The surface this antibody covers is a mostly polar patch of loops, strands and helical turns on a ThuA-like domain-containing protein from Acidobacteriota. Aspartates lie side by side with arginines and a lysine, with a proline and a histidine nearby. The binder is an antibody Fv, made of a heavy chain (HC) and a light chain (LC). All structures and outcomes here are computed, so every statement about binding is a prediction rather than a measurement.

Target: MHSATDTFYEWPDYGQMIGAYFDGHPWHQDVRIRVEDKNHPATNRLPDSLTISDEIYQFRDWSRDRVHVLLSLDPASVDLTKDGVHRTDKDFANAWTRTYGSGRIFYTALGHDAAVWRDTRFQQHLLGGIKWAMGVQ

Starting design: VH: EVQLVESGGGLVKPGGSLKLSCAASGFTFSDYVMSWVRQTPEKRLEWVAMIYQEEGLTYYPDSVKGRFTISRDNAKNTLYLQMSSLRSEDTAMYYCARGGKLTTFAYWGQGTLVTVSA VL: DIQMTQSPASQSASLGESVTITCLASQTVSVFLAWYQQKPGKSPQLLIYAADNLEDGVPSRFSGSGSGTKFSFKISSLQAEDFVSYYCQQVYQKPRTFGGGTKLEIK

A model of the two together, with the target as the first chain:
């Protein structure tokens, strides 16, 4: 049942498909984001590090070992002691890929502030990720 | 229990080739990023190859790029390192490693020795 | 590439003493610094990740600290099994480079 067309939203459980469950957004501020893979279509036009203002998500039941991380938070750019921070490993990914069945999954947690959608860096990130998931790149 | 067992090391002349294997057990191999790390006779550690869960998603430092190829067979739970154009500076103990927290190496095999000597 | 300068290269100490090992990065690595222990004839073993987080099962006498470019690793109340080698590694960017190592020897 898994194909290139399965890389977009399908019922059933979304958390099992993307490999993570939402666990709050502790930070809504300027943060520094690290680009972990400069060769992926979703990130190959981004600088190695970028500052963005957005709602920054935290996830439970997520592990770096089980996904291909594209973007991650630099934890030095935030207050890790803030109420609502639950992860103790300092590992806060913002975008990743994985295989689910025979399908490609591209997930990005960025884009909660309207201004981010006007940011050409985010537009390139999103378009590159979608094209990759569809098998175009 | 996570286990990684390397094999295929040996003595080889400069310019030669060698293929290392790493048999994995105790975890779902296809879910994990895998790496090769080597330790020289001077005890220096060097990360030399990485492969993501999908074939073809790889990384190599400049010291081995173009000479080493990492691959995996997820059906056989096996990681490989094909080494070619070997040089004396490639002499090392080669370890198979599974990625861990924050891209550290939490699980290592016992290593297999590669000696490149005329 | 980020160079990791680890010091000292070797150190002698007695049982029950405390020791500190330092790693300096050639540029910031934020908190993405790991410490490994290596016993003779064995592969390295992860002790600390994210500068100060102990890996599960690691005794509390091991600790780490630092951020940016300067990091410290401390062993309090040295045990006989602690007189082995230690390595730092930055995992901030590829290639993920290691320090040169520190051999700890019993006096």

Numbering runs sequentially along each chain. Binder residues carry HC or LC, and unprefixed residues belong to the target. In the starting model, the HC covers R64, D65, H68, D91 and T99, while the LC covers R34, D74, P75 and the loop from T88 to K90. Each trial edits the best design so far, the incumbent, and is compared with it.

Trial 1 is LC F32K, which is expected to hurt binding badly. The original phenylalanine rests against R34 and P75, and with lysine in its place the model finds no reliable way to seat the antibody. A flat ring suits both proline and the face of an arginine, whereas lysine probably gives up that fit and brings a positive charge toward R34.

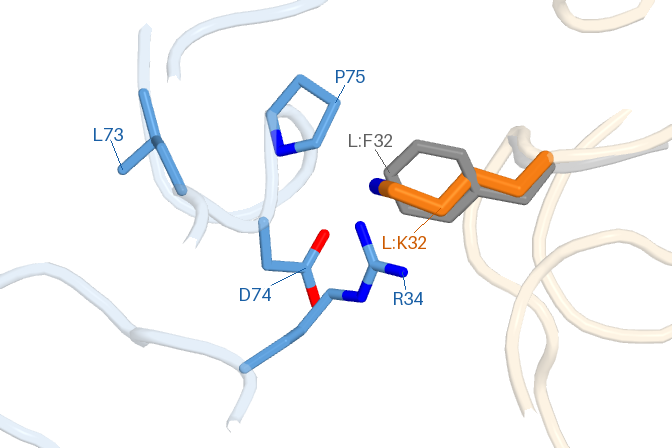
LC F32K laid onto the earlier design's pose near R34, D74 and P75, with the old side chain gray, the new one orange and target residues blue. Each close-up shows one of several predicted models, with close polar atoms joined by dashes; the text follows the consensus of the predictions, so the two can differ.

In trial 2, HC Y32H is expected to make little difference. The tyrosine lies against D65, and histidine keeps that contact while also reaching R66. Either ring seems adequate here, and the added contact brings no evident gain. The incumbent stands.

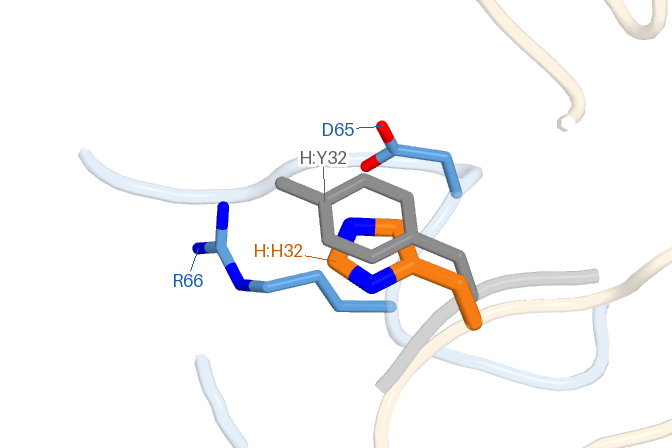
HC Y32H beside target residues D65 and R66.

HC G100T, trial 3, is expected to leave binding about the same. Glycine only grazes R64 and D65, while threonine makes a backbone hydrogen bond to D65, and HC D31 and HC Q53 settle against R66. These new contacts do not explain the flat result, and the edit is dropped.

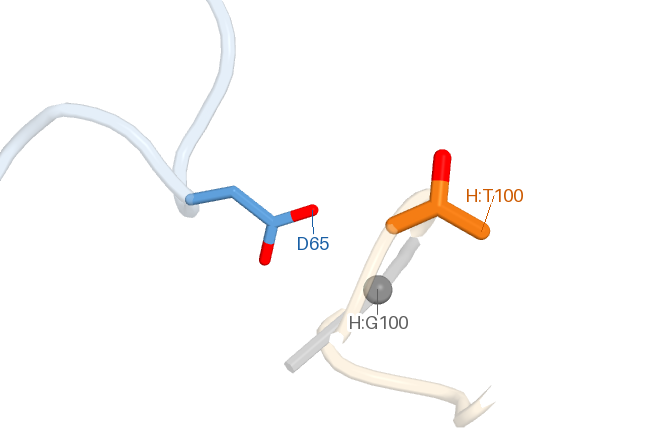
HC G100T next to target residue D65.

Trial 4 makes LC F32W, and it is expected to hurt severely. Where phenylalanine fits against R34 and P75, tryptophan leaves the complex without a trustworthy pose. Since both a flexible cation and a larger aromatic fare poorly, this spot seems to depend on phenylalanine's particular size and shape.

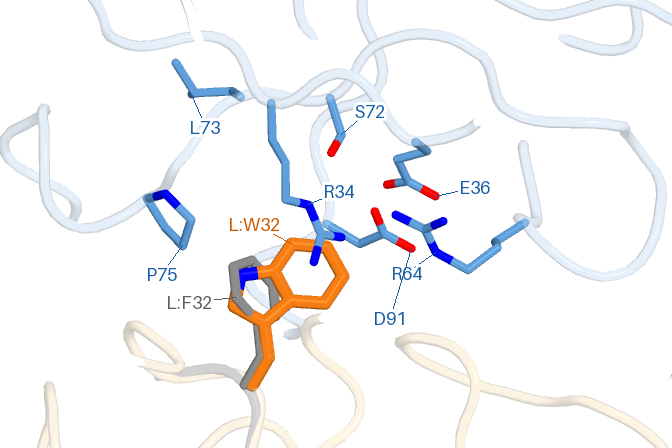
LC F32W among target residues including R34, R64, P75 and D91.

LC A50D, in trial 5, is expected to hurt a great deal. Alanine sits against K90 and makes a backbone hydrogen bond to it, but the aspartate variant cannot be placed with confidence. An acid beside a lysine sounds attractive, yet there may be too little room here to bury a carboxylate and aim it at the lysine's tip.

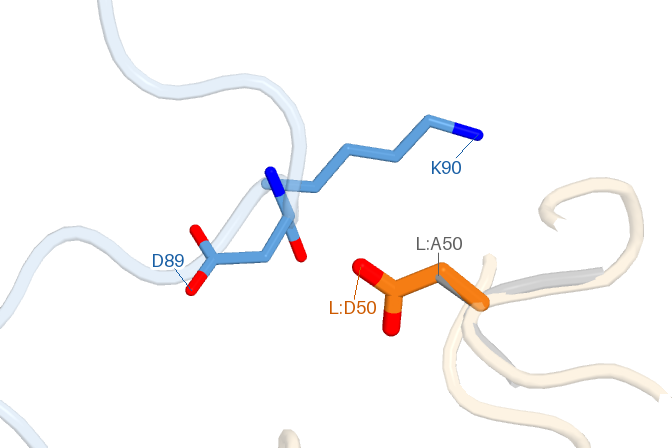
LC A50D laid onto the earlier design's pose, beside D89 and K90.

Trial 6 combines HC D31W + HC Y52Q + LC D52Q, a set expected to hurt badly. In the incumbent, HC D31 just brushes D65 and R66, HC Y52 leans on H68, and LC D52 forms a salt bridge with K90. The variant has no dependable pose. Added bulk, a lost ring and a lost charge are all plausible causes, and this trial cannot separate them.

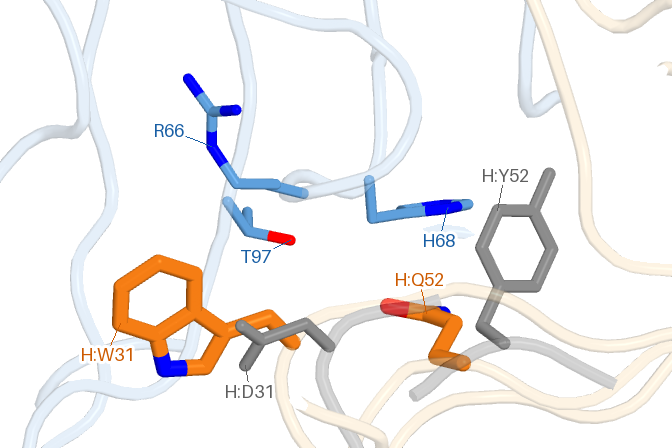
HC D31W and HC Y52Q with target residues R66, H68 and T97.

With HC Y32D + LC D52E + LC Y92R, trial 7 is expected to hurt severely. The old side chains meet D65, K90 and R34 respectively, and no convincing arrangement emerges for the new ones. Replacing the tyrosines would put an acid near D65 and an arginine near R34, so repulsion is a reasonable guess, though the longer acid at LC 52 could also contribute.

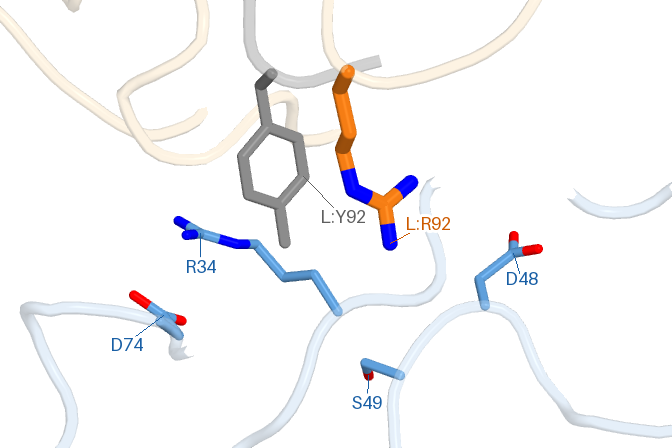
LC Y92R with target residues R34, D48, S49 and D74.

In trial 8, HC L102Y is expected to hurt greatly. Leucine nestles against D91, whereas tyrosine leaves the antibody's placement uncertain. A long, rigid ring may simply not fit the space that the branched leucine occupies. The starting design remains the incumbent.

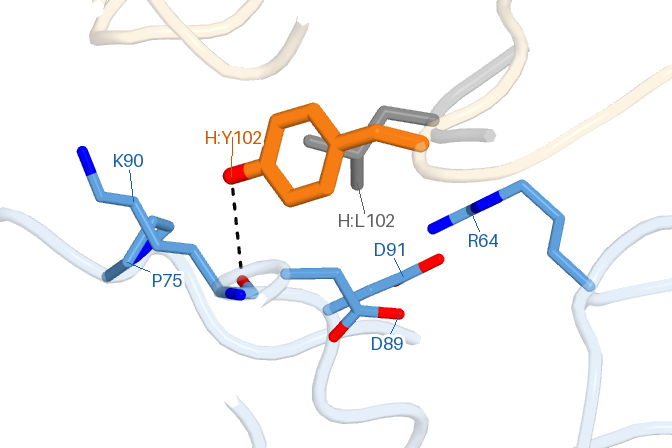
HC L102Y amid target residues R64, P75, D89, K90 and D91.

Trial 9, HC Q53G, is expected to hurt. Glutamine hydrogen-bonds to the backbone of D65, and glycine holds no lasting contact with the target. Neighbors pick up some packing, with HC D31 on R66, HC V33 on D65 and HC Y52 on V67. That apparently does not repay the lost bond, and glycine may also loosen the loop.

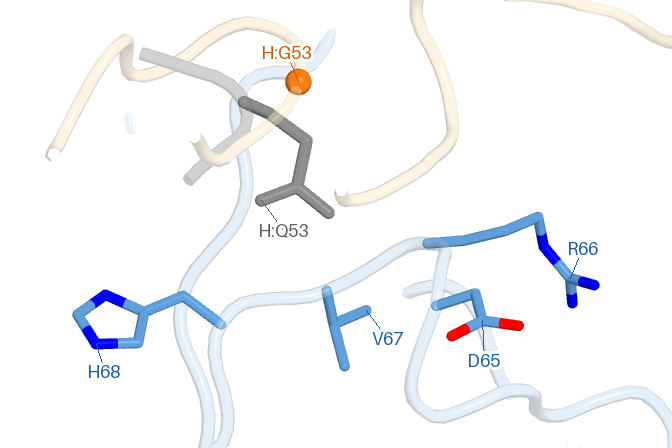
HC Q53G near the target stretch from D65 to H68.

Trial 10 makes HC T103D, and it is expected to help. Threonine merely rests against R64, while aspartate keeps that contact and adds a salt bridge. The new acid also lies near E36, and LC R96 now sits close to R34, both pairings of like charges. The bridge seems to outweigh them, and this design becomes the incumbent.

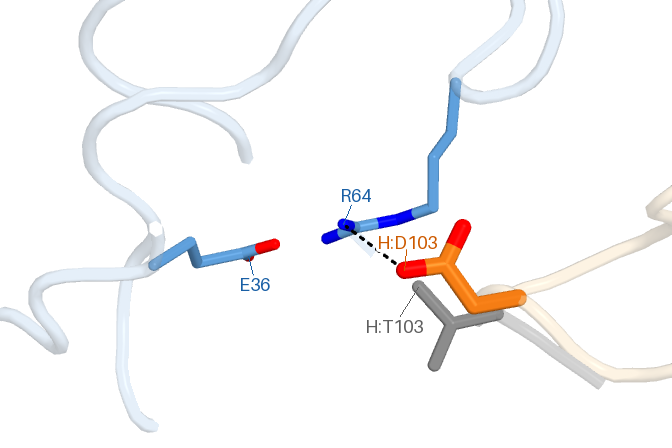
HC T103D with target residues E36 and R64.

LC Y49R, trial 11, is expected to hurt badly. This framework tyrosine lies against D89, but arginine finds no stable partner, despite carrying the opposite charge. LC N53 also loses its hydrogen bond to K90, and parting LC R96 from R34 does not rescue the design. The ring may help hold this part of the LC against the target loop.

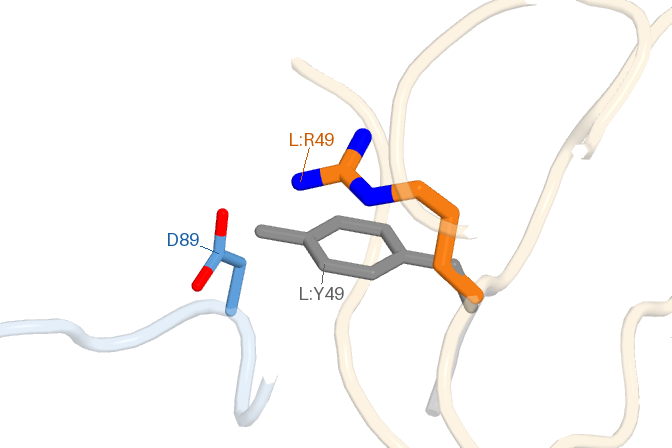
LC Y49R beside target residue D89.

In trial 12, LC N53E is expected to hurt. Asparagine hydrogen-bonds to K90 and to the backbone of T88, and glutamate trades those bonds for packing and a salt bridge with K90. Elsewhere, HC Q53 meets R66 and HC D103 comes near the like-charged D65. With LC D52 already paired to K90, another acid probably adds less than the amide provides.

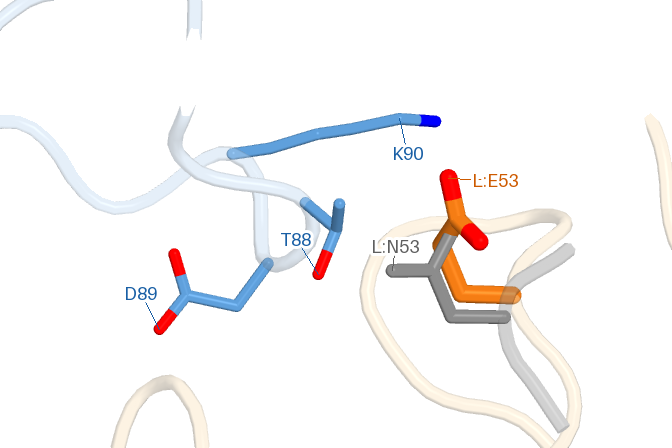
LC N53E alongside target residues T88, D89 and K90.

Trial 13 brings HC V33H + LC V29N + LC V91K, which together are expected to hurt. HC V33 hardly reaches D65 and V67, whereas histidine lies against D65 with a hydrogen bond between their backbones. LC 29 has no consistent target contact before or after. LC V91 makes a backbone hydrogen bond to R34, but lysine only skims that residue. LC A50 also loses its packing on K90, LC K94 loses its bond to the E36 backbone, and LC R96 leaves R34. A lysine near R34 might unsettle the LC, though no edit is tested alone.

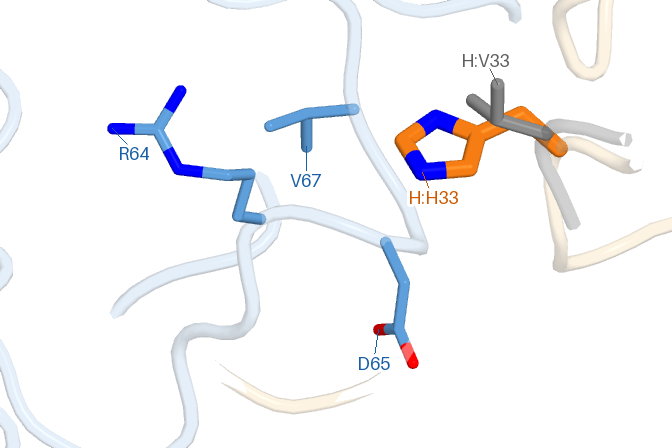
HC V33H in trial 13, with target residues R64, D65 and V67.

Trial 14 brings HC V33H + HC G100K + LC Q93L, a combination expected to help. In place of valine's glancing touch, histidine presses on D65 and hydrogen-bonds to the backbones of R64 and V67. HC K100, like the glycine before it, only grazes D65. LC L93 rests on D48, where glutamine has no lasting contact. HC E54 also gains a bond to the T99 backbone, while HC D103 moves near the like-charged D65. The histidine and leucine are plausible contributors, but HC V33H appears in trial 13 too, so the credit stays with the set. All three edits are kept.

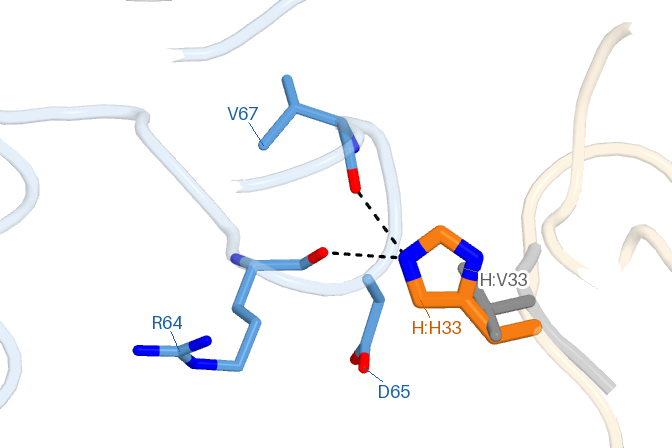
HC V33H in trial 14, with target residues R64, D65 and V67.

The best design is this incumbent, carrying HC V33H + HC G100K + HC T103D + LC Q93L. It is predicted to bind far better than the start, with moderate confidence in the modeled interface.

Final design: VH: EVQLVESGGGLVKPGGSLKLSCAASGFTFSDYHMSWVRQTPEKRLEWVAMIYQEEGLTYYPDSVKGRFTISRDNAKNTLYLQMSSLRSEDTAMYYCARGKKLDTFAYWGQGTLVTVSA VL: DIQMTQSPASQSASLGESVTITCLASQTVSVFLAWYQQKPGKSPQLLIYAADNLEDGVPSRFSGSGSGTKFSFKISSLQAEDFVSYYCQQVYLKPRTFGGGTKLEIK

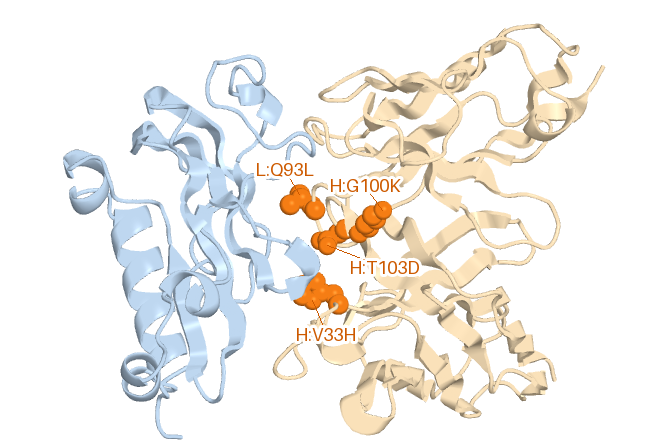
The whole final complex, with the target pale blue, the binder pale orange and side chains that differ from the start as orange spheres.

On the HC side, the predictions favor an acid at HC 103 to pair with R64, and polar side chains that reach the target backbone from R64 to V67. Glutamine at HC 53 does this, as does histidine at HC 33, though the latter is supported only in combination. HC 102 prefers leucine to tyrosine against D91, while HC 32 accepts tyrosine or histidine against D65.

On the LC side, they favor phenylalanine at LC 32 against R34 and P75. Along the loop from T88 to K90, they favor tyrosine at LC 49, a small alanine at LC 50 and asparagine at LC 53. The best design also keeps HC Y52 on H68, LC D52 on K90, and LC V91 and LC Y92 on R34, and adds LC L93 on D48, although these positions are only tested in groups.

The predictions argue against enlarging well-fitted side chains, giving up hydrogen bonds to the target backbone, and replacing a packing residue just because an opposite charge is nearby. On this charged surface, a new salt bridge looks most useful when it preserves the contact already there.